# Shaping a minibinder against an Fe-S hydro-lyase beta subunit

The target is the beta subunit, or possibly one domain of it, of a tartrate/fumarate subfamily Fe-S hydro-lyase from Bacillota.

Target sequence: MYKKQINTPLTDEVIADLHVGDHVSLNGKLYTVGDAAHKSLVQYIGQGKQLPFSLANQVIYYAVATPPPPGRIVGSVGPTTATRMDCYTPTLLAQGLKGVVAKGYRSAEVTQAMREHRAVYFGAVCGVAALLSRYIKSVRLAAFPGLGAEAVYEYTVADFPVVVINDIHGGDLHLEGRRVYALNQAT

Starting minibinder, 67 residues: SRFKNMTPEERREERRRIRRLILFWLHAEDQITDEEFADIFSGAPNLSPRAREYIRVIDELLKEIEQ

Predicted complex (target, then binder):
Amino acid sequence: MYKKQINTPLTDEVIADLHVGDHVSLNGKLYTVGDAAHKSLVQYIGQGKQLPFSLANQVIYYAVATPPPPGRIVGSVGPTTATRMDCYTPTLLAQGLKGVVAKGYRSAEVTQAMREHRAVYFGAVCGVAALLSRYIKSVRLAAFPGLGAEAVYEYTVADFPVVVINDIHGGDLHLEGRRVYALNQAT
Amino acid sequence: SRFKNMTPEERREERRRIRRLILFWLHAEDQITDEEFADIFSGAPNLSPRAREYIRVIDELLKEIEQ
């Protein structure tokens, strides 16, 4: 088996065994956090309010789902571009967040903060939202019901496919991919 | 080469890892769309011309690295 099976919440032992480029199946809870939910979480933290759910050892998925079609528990739920959340990320890491699932780059500042807090950045394997929804087995409203579709939802997932983009060892999938590709193109 | 002391299984996994490295980087650089990314990763038969060209380049790179 070339795909690592990982349970959430993440433990330090699991995190230390994850390396850039690992193909991973996530099993357990993921929490959806879009733009509005990020802002609300950071506002709660800045005000000293108790968070409506624990971030400790959790994995958040940068996504907002579309309404579910008839007979489905969730609609399309593809990842959002990670850099949009860079300004919020260090604050959430300080609350014990251990994983993020999204797409695209993170800033060097965020990548450094993730290493310092021993957290992992995962890229979603499927870029098509409909394909990802089939790995979601149940959905529960977790926080901020007034945000509607932008509320925090707790997903229970099975075999949810991701690839490690930034590990705690200083690896960066995007930088390594660029270097390997550039070697072929530099002649 | 980096493949010299690998078993056949280790070589297959290293090839898969290299493909993931490049594919994710191309996607992060907006060189392929979300749909093209999904099609390449899943091995879809009807790839766009751009996706086919990237696969060809990646395969040629792997051939060179394995030497």

The site spans a target helix (L173 to N184), strands carrying G21, H23, G123 and V163, and loops carrying K103, Y105 and V125. The binder faces it with three helices. All structures here are computed, as is every verdict on whether binding rises, falls or holds; nothing is measured.

Each round makes swaps in the reference, the best design so far, and is compared with it. Residues are the binder's unless marked as the target's.

## The flanks of the interface

Problem 1. What do F41M in helix 2 and P49E in helix 3 do to the starting design?

Solution. Predicted binding is reduced, so the reference stays. F41 lies against target H23 and V125, whereas methionine reaches only V125. R20 also loses target H23, and F37 loses target V125. Position 49 makes no steady contact in either form. A flat ring probably fills this patch better than a flexible chain, though the proline swap may contribute.

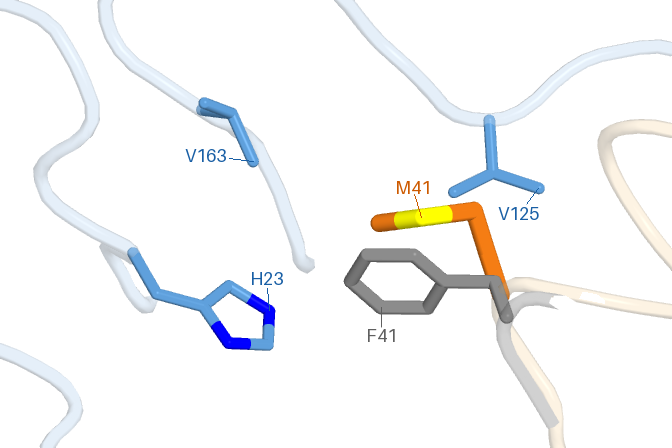
F41M near target H23, V125 and V163, with the old side chain gray, the new one orange and target residues blue. Throughout, dashed lines are the polar contacts of just the one model drawn; the discussion ignores those that don't recur across predictions.

Problem 2. How does the binder respond to N5G in a loop and H27E in helix 1?

Solution. Predicted binding is essentially unchanged, and neither swap is kept. Position 5 stays clear of the target. Glutamate rests against target K103 as histidine does, and A28 gains contact with target G104. Although the charges are opposite, no salt bridge appears between E27 and the lysine.

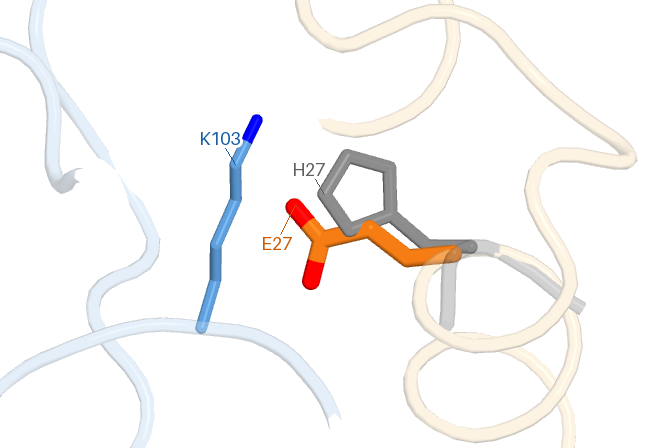
H27E beside target K103.

## Helix 1 and its neighbours

Problem 3. What follows from F24E with W25Y, both in helix 1?

Solution. Predicted binding is greatly reduced, and the variant cannot be placed reliably. In the reference, F24 covers target G123, V163 and L173. W25 lies along target H174, G177, R178 and Y181 and hydrogen-bonds to target Y105. Putting a charge on a greasy patch is probably costly, and tyrosine offers less surface than tryptophan, but the two effects cannot be separated.

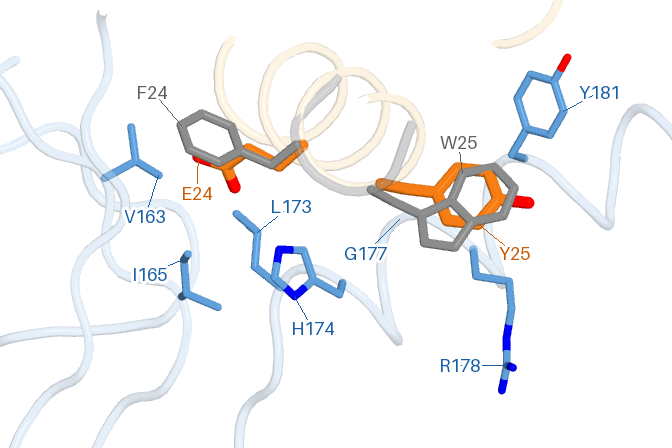
F24E and W25Y laid onto the reference pose, near target V163, L173, H174 and Y181.

Problem 4. How do the helix 1 swaps E9A and E29F fare?

Solution. They bring a large reduction in predicted binding, with no dependable pose. E9 has no steady target partner, but E29 both touches target Y105 and hydrogen-bonds to it. Phenylalanine cannot make that bond, which makes E29F the likelier cause.

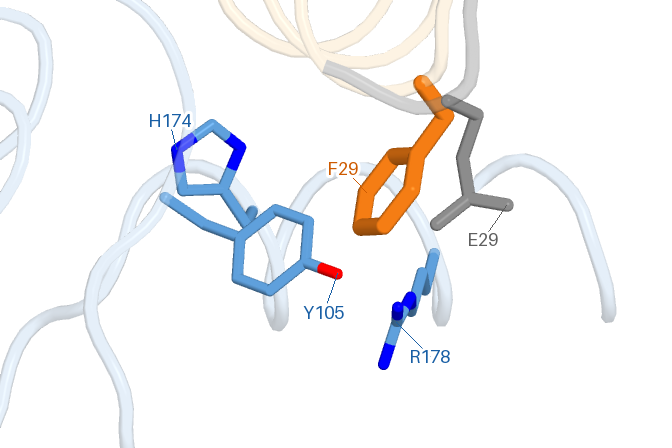
E29F near target Y105, H174 and R178.

Problem 5. What happens with R17N and L21I, one helical turn apart?

Solution. Predicted binding is sharply reduced. R17 touches target G21 and forms a salt bridge with target E176; the shorter, neutral asparagine does neither. Isoleucine keeps leucine's contacts with target L173 and E176 and adds G177.

Nearby, R20 trades its hydrogen bond to the target G21 backbone for one to target H23 and leaves target V163, while I22 leaves target Y181. I65 newly meets target N184. The lost charge pair is a plausible cause, though isoleucine's branching may also disturb the fit.

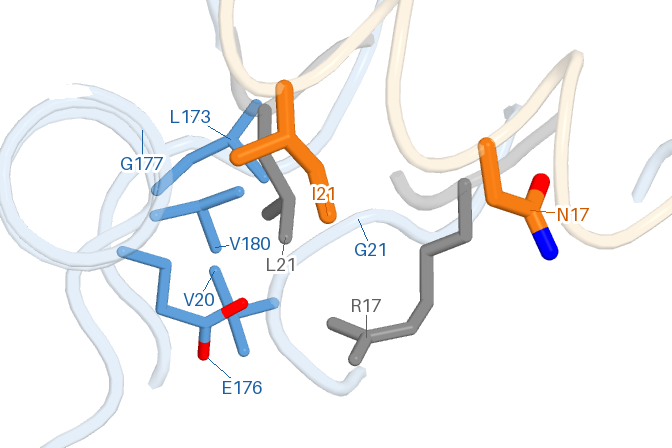
R17N and L21I near target G21, L173, E176 and G177.

Problem 6. What is the effect of E13Q with F24Y in helix 1?

Solution. Predicted binding is much reduced, and the placement becomes uncertain. In the reference, E13 touches target Y2, and F24 sits on the nonpolar patch around target G123. Tyrosine adds only a hydroxyl, but that group needs room and a hydrogen-bond partner, which the patch may not offer. Removing the charge at 13 could matter too.

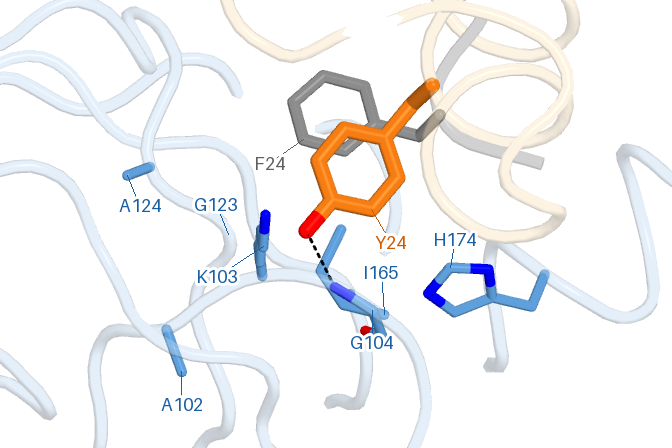
F24Y near target K103, G123, A124 and I165.

## Helices 1, 2 and 3 across the site

Problem 7. What comes of L21F in helix 1 with D34Y in helix 2?

Solution. The pair leaves predicted binding greatly reduced and the pose unresolved. L21 fits against target L173 and E176, where a ring may be too bulky. D34 touches target G127 and forms a salt bridge with target K103, which tyrosine cannot do. Either swap could be responsible.

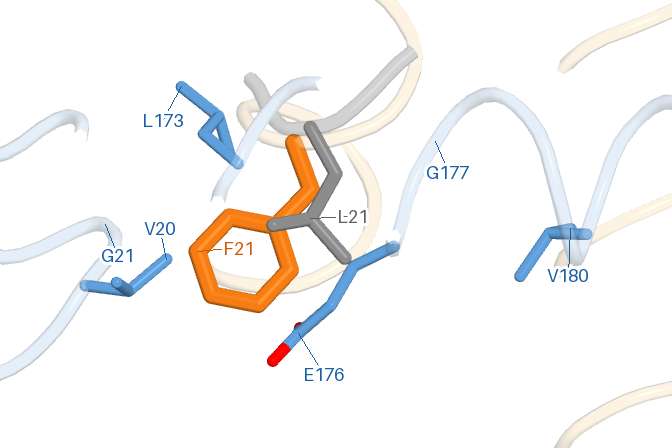
L21F near target L173, E176, G177 and V180.

Problem 8. How does the design fare with F41D in helix 2 and E64Y in helix 3?

Solution. Predicted binding is steeply reduced, with no trustworthy pose. Aspartate puts a small charged group where F41 covers target H23 and V125, while E64 only grazes target N184. Together with round 1, this suggests that position 41 needs a broad nonpolar surface.

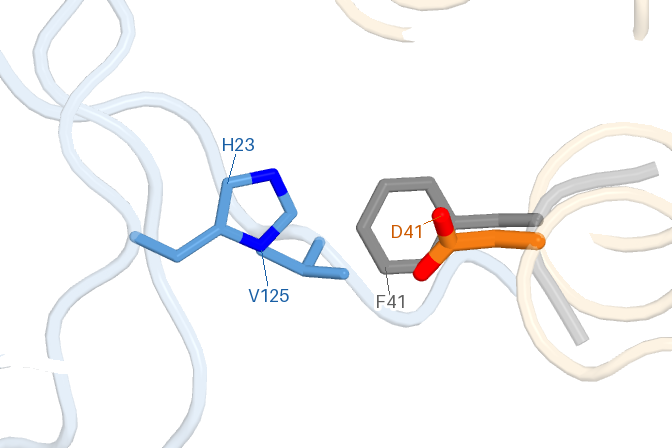
F41D beside target H23 and V125.

Problem 9. What do R17H in helix 1 and D34N in helix 2 produce?

Solution. Here predicted binding is heavily reduced, and no clear binding mode emerges. The reference has salt bridges from R17 to target E176 and from D34 to target K103. Histidine is shorter than arginine and mostly neutral, while asparagine has aspartate's shape without its charge. Charge pairing probably matters, though the round cannot say which pair matters more.

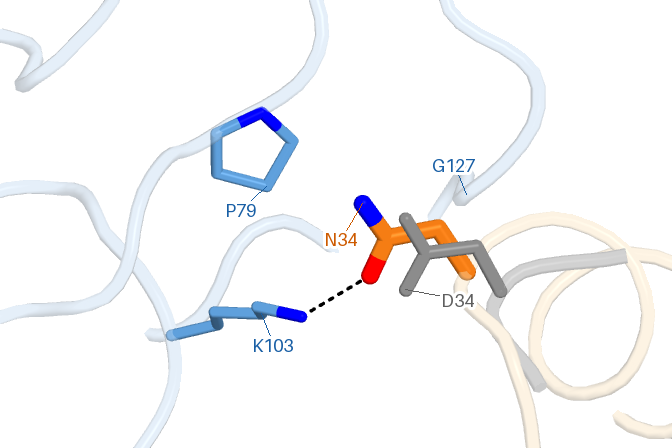
D34N near target P79, K103 and G127.

Problem 10. What is the result of E9D with W25I in helix 1?

Solution. Predicted binding is reduced, and the reference stands. Position 9 remains off the target. Isoleucine keeps tryptophan's contacts with target H174, G177, R178 and Y181, but loses the hydrogen bond to target Y105. L21 gains target G177, while R20 loses target G21 and V163, and I22 loses target V180. The smaller side chain may let the helix settle differently.

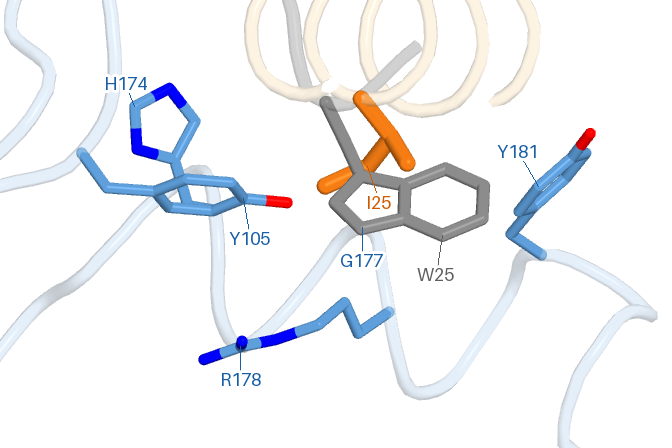
W25I near target Y105, H174, G177, R178 and Y181.

## Helix 3 and the target helix

Problem 11. How do E9Q in helix 1 and Y54R in helix 3 affect the design?

Solution. Predicted binding is greatly reduced. Position 9 again has no steady contact, and Y54 merely brushes target Y181, a contact arginine drops. As in round 5, R20 leaves target G21 and V163 and hydrogen-bonds to target H23, and I22 leaves target Y181. I65 settles against target V180. The swapped residues' own contacts hardly explain so large an effect; Y54 may help brace the binder.

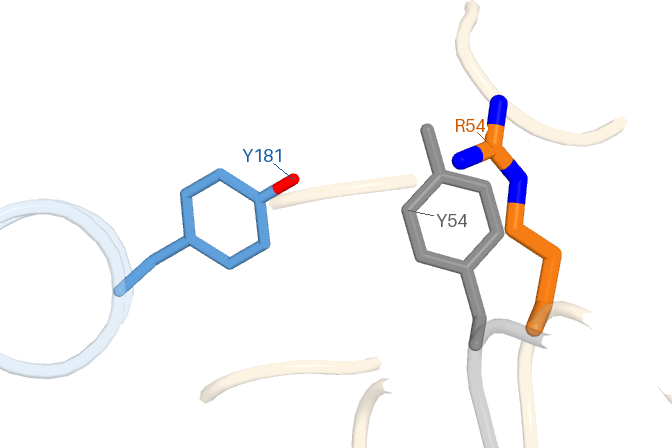
Y54R beside target Y181.

Problem 12. What follows from R12E in helix 1 and I65L in helix 3?

Solution. Predicted binding is improved, and the design with both swaps becomes the reference. Position 12 has no steady target contact before or after. I65 lightly touches target V180, and leucine also just reaches target L183. Leucine generally suits a helix better than isoleucine, and glutamate may offset the many arginines in helix 1. These are inferences, since the contacts barely change and neither swap is tested alone.

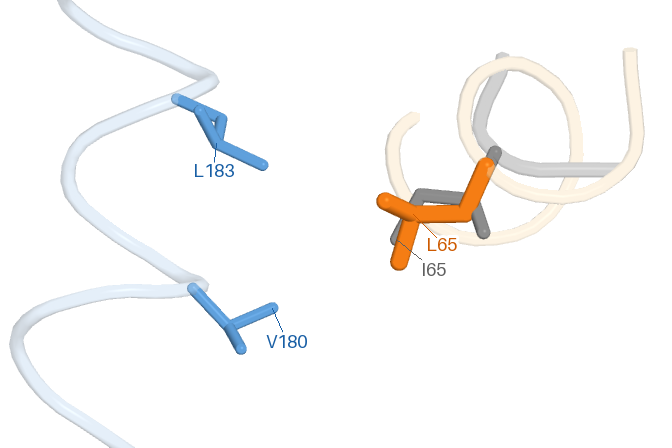
I65L beside target V180 and L183.

## Helix 2 and the target loops

Problem 13. How does the new reference respond to D34Y and F37Y in helix 2?

Solution. A large reduction in predicted binding follows, and the variant has no reliable pose. In this reference, D34 pairs with target K103 and touches target C126, while F37 lies on target V125 and C126. The swaps remove the charge pair and bring a hydroxyl to a largely nonpolar contact. D34Y also appears in round 7, which casts suspicion on it without isolating it.

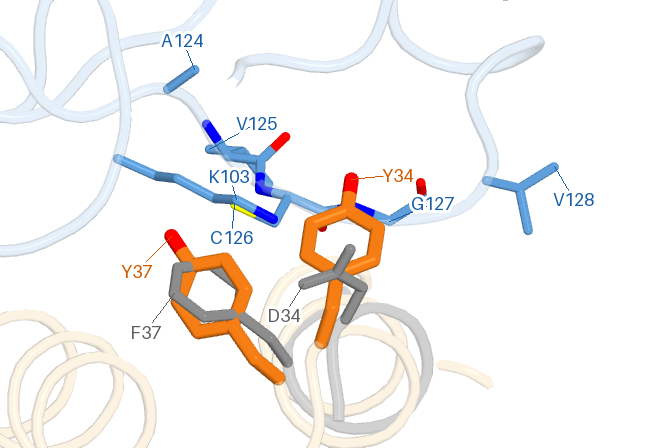
D34Y and F37Y laid onto the reference pose, near target K103, V125 and C126.

Problem 14. What happens with I22L in helix 1 and D34M in helix 2?

Solution. Predicted binding is strongly reduced, and the placement is in doubt. I22 rests on target V180 and Y181, where leucine would bring the same volume in a different shape. Methionine cannot form D34's salt bridge with target K103. Every neutral replacement tried at 34 accompanies a large loss, which points to the charge, although each comes with another swap.

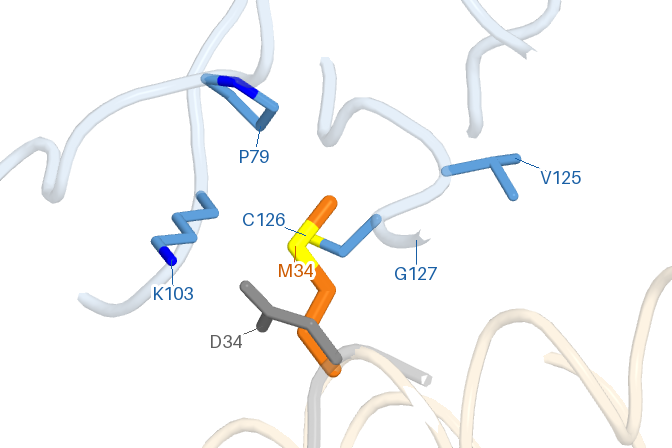
D34M laid onto the reference pose, near target K103, V125 and C126.

Problem 15. What do F37L in helix 2 and D59R in helix 3 do?

Solution. Predicted binding is improved, so both swaps join the reference. Where phenylalanine lies on target V125 and C126, leucine only skims target A124 and V125. Meanwhile F24 gains contact with target V125, and D34 nestles against target K103. A smaller residue at 37 may let these neighbours seat better. Position 59 stays away from the target, but its charge reversal could act through the binder's own structure.

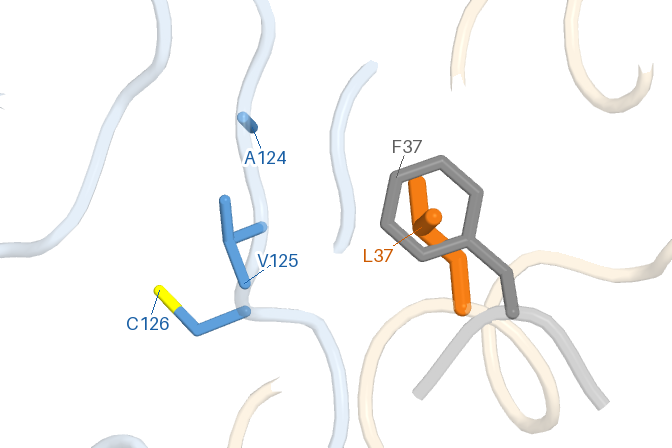
F37L beside target A124, V125 and C126.

## The central helix and the binder's loops

Problem 16. What is the effect of L21R with F24R in helix 1?

Solution. Predicted binding is drastically reduced, and the binder adopts a different pose. L21 gives up target L173 and E176, and its replacement finds no steady partner. F24 covers target G123, A124, V125, V163 and L173, whereas R24 only grazes target Y181. This nonpolar centre seems unable to accommodate the added charges.

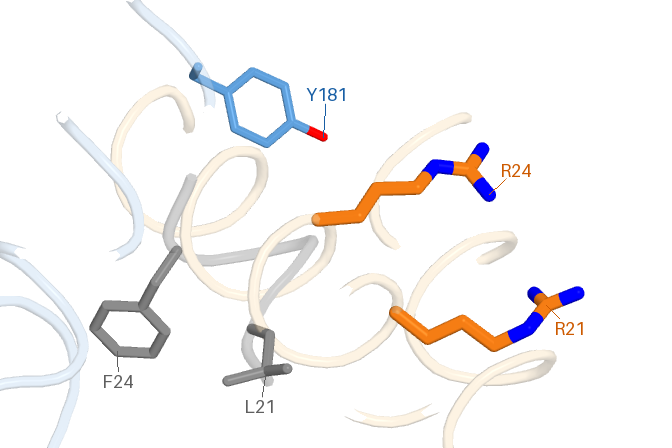
L21R and F24R near target Y181, with the old binder laid onto the new pose.

Problem 17. What comes of R2P in a loop and S42P in helix 2?

Solution. Predicted binding is greatly reduced, with no convincing pose. R2 makes only glancing contact with target E176 and V180, as does S42 with target L131. Those contacts explain little. Proline restricts the backbone and cannot donate a helical hydrogen bond, so distortion of helix 2 is one possibility.

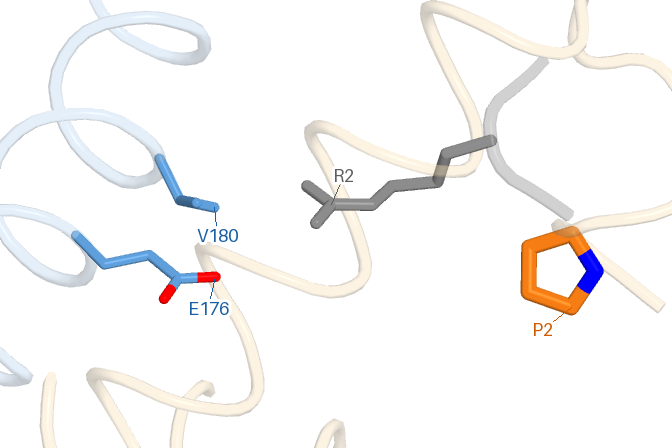
R2P laid onto the reference pose, near target E176 and V180.

Problem 18. How do F24M and A28N in helix 1 fare?

Solution. The outcome is a large reduction in predicted binding, and the reference stays. Methionine keeps most of phenylalanine's partners, losing target A124 and adding I165. A28 sits against target Y105 and H174, while asparagine touches target G104 and Y105 instead. L37 rests more firmly on target V125, and R20 leaves target V163. A flexible chain may fill the patch less well than a rigid ring, or asparagine may be too large and polar for its place.

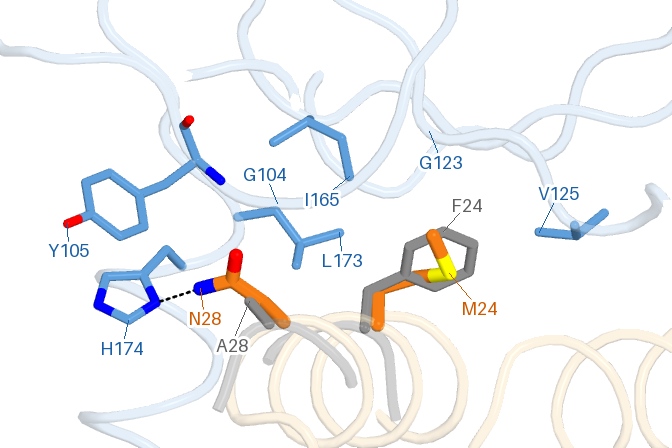
F24M and A28N near target G104, Y105, G123, V125 and L173.

## What this target wants from a binder

The best design comes from round 15 and carries R12E, F37L, D59R and I65L. Its predicted binding is greatly improved over the start, and its modelled interface is confident.

Final sequence: SRFKNMTPEEREEERRRIRRLILFWLHAEDQITDEELADIFSGAPNLSPRAREYIRVIRELLKELEQ

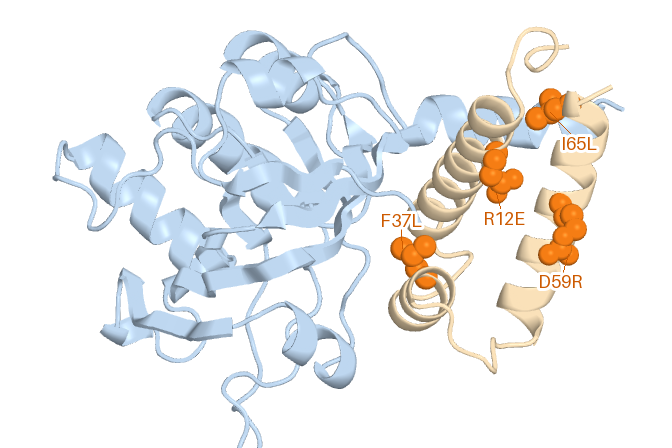
The final complex, with the target pale blue, the binder pale orange and side chains that differ from the start as orange spheres.

Because all swaps come in pairs, each position's preference is an inference. The predictions favor a nonpolar centre on helix 1: a phenylalanine at 24 over target G123, A124, V125, V163 and L173, leucine at 21 and isoleucine at 22. They also favor a broad tryptophan at 25 along the target helix and a small alanine at 28. F41 covers target H23 and V125, while V57 and L61 rest on target Y181.

Around this centre, the predictions favor matched polar groups: R17 with target E176, D34 with target K103, E29 with target Y105, and R20 with the target G21 backbone. Position 27 appears to accept histidine or glutamate.

The predictions disfavor charge at 21, 24 or 41, any tested replacement of F24, neutral residues at 17 or 34, and the prolines tried at 2 and 42. The modelled gains come from the margins, where leucines at 37 and 65 accompany charge reversals off the interface. Even there care is needed, since round 11 shows that lightly engaged positions can matter.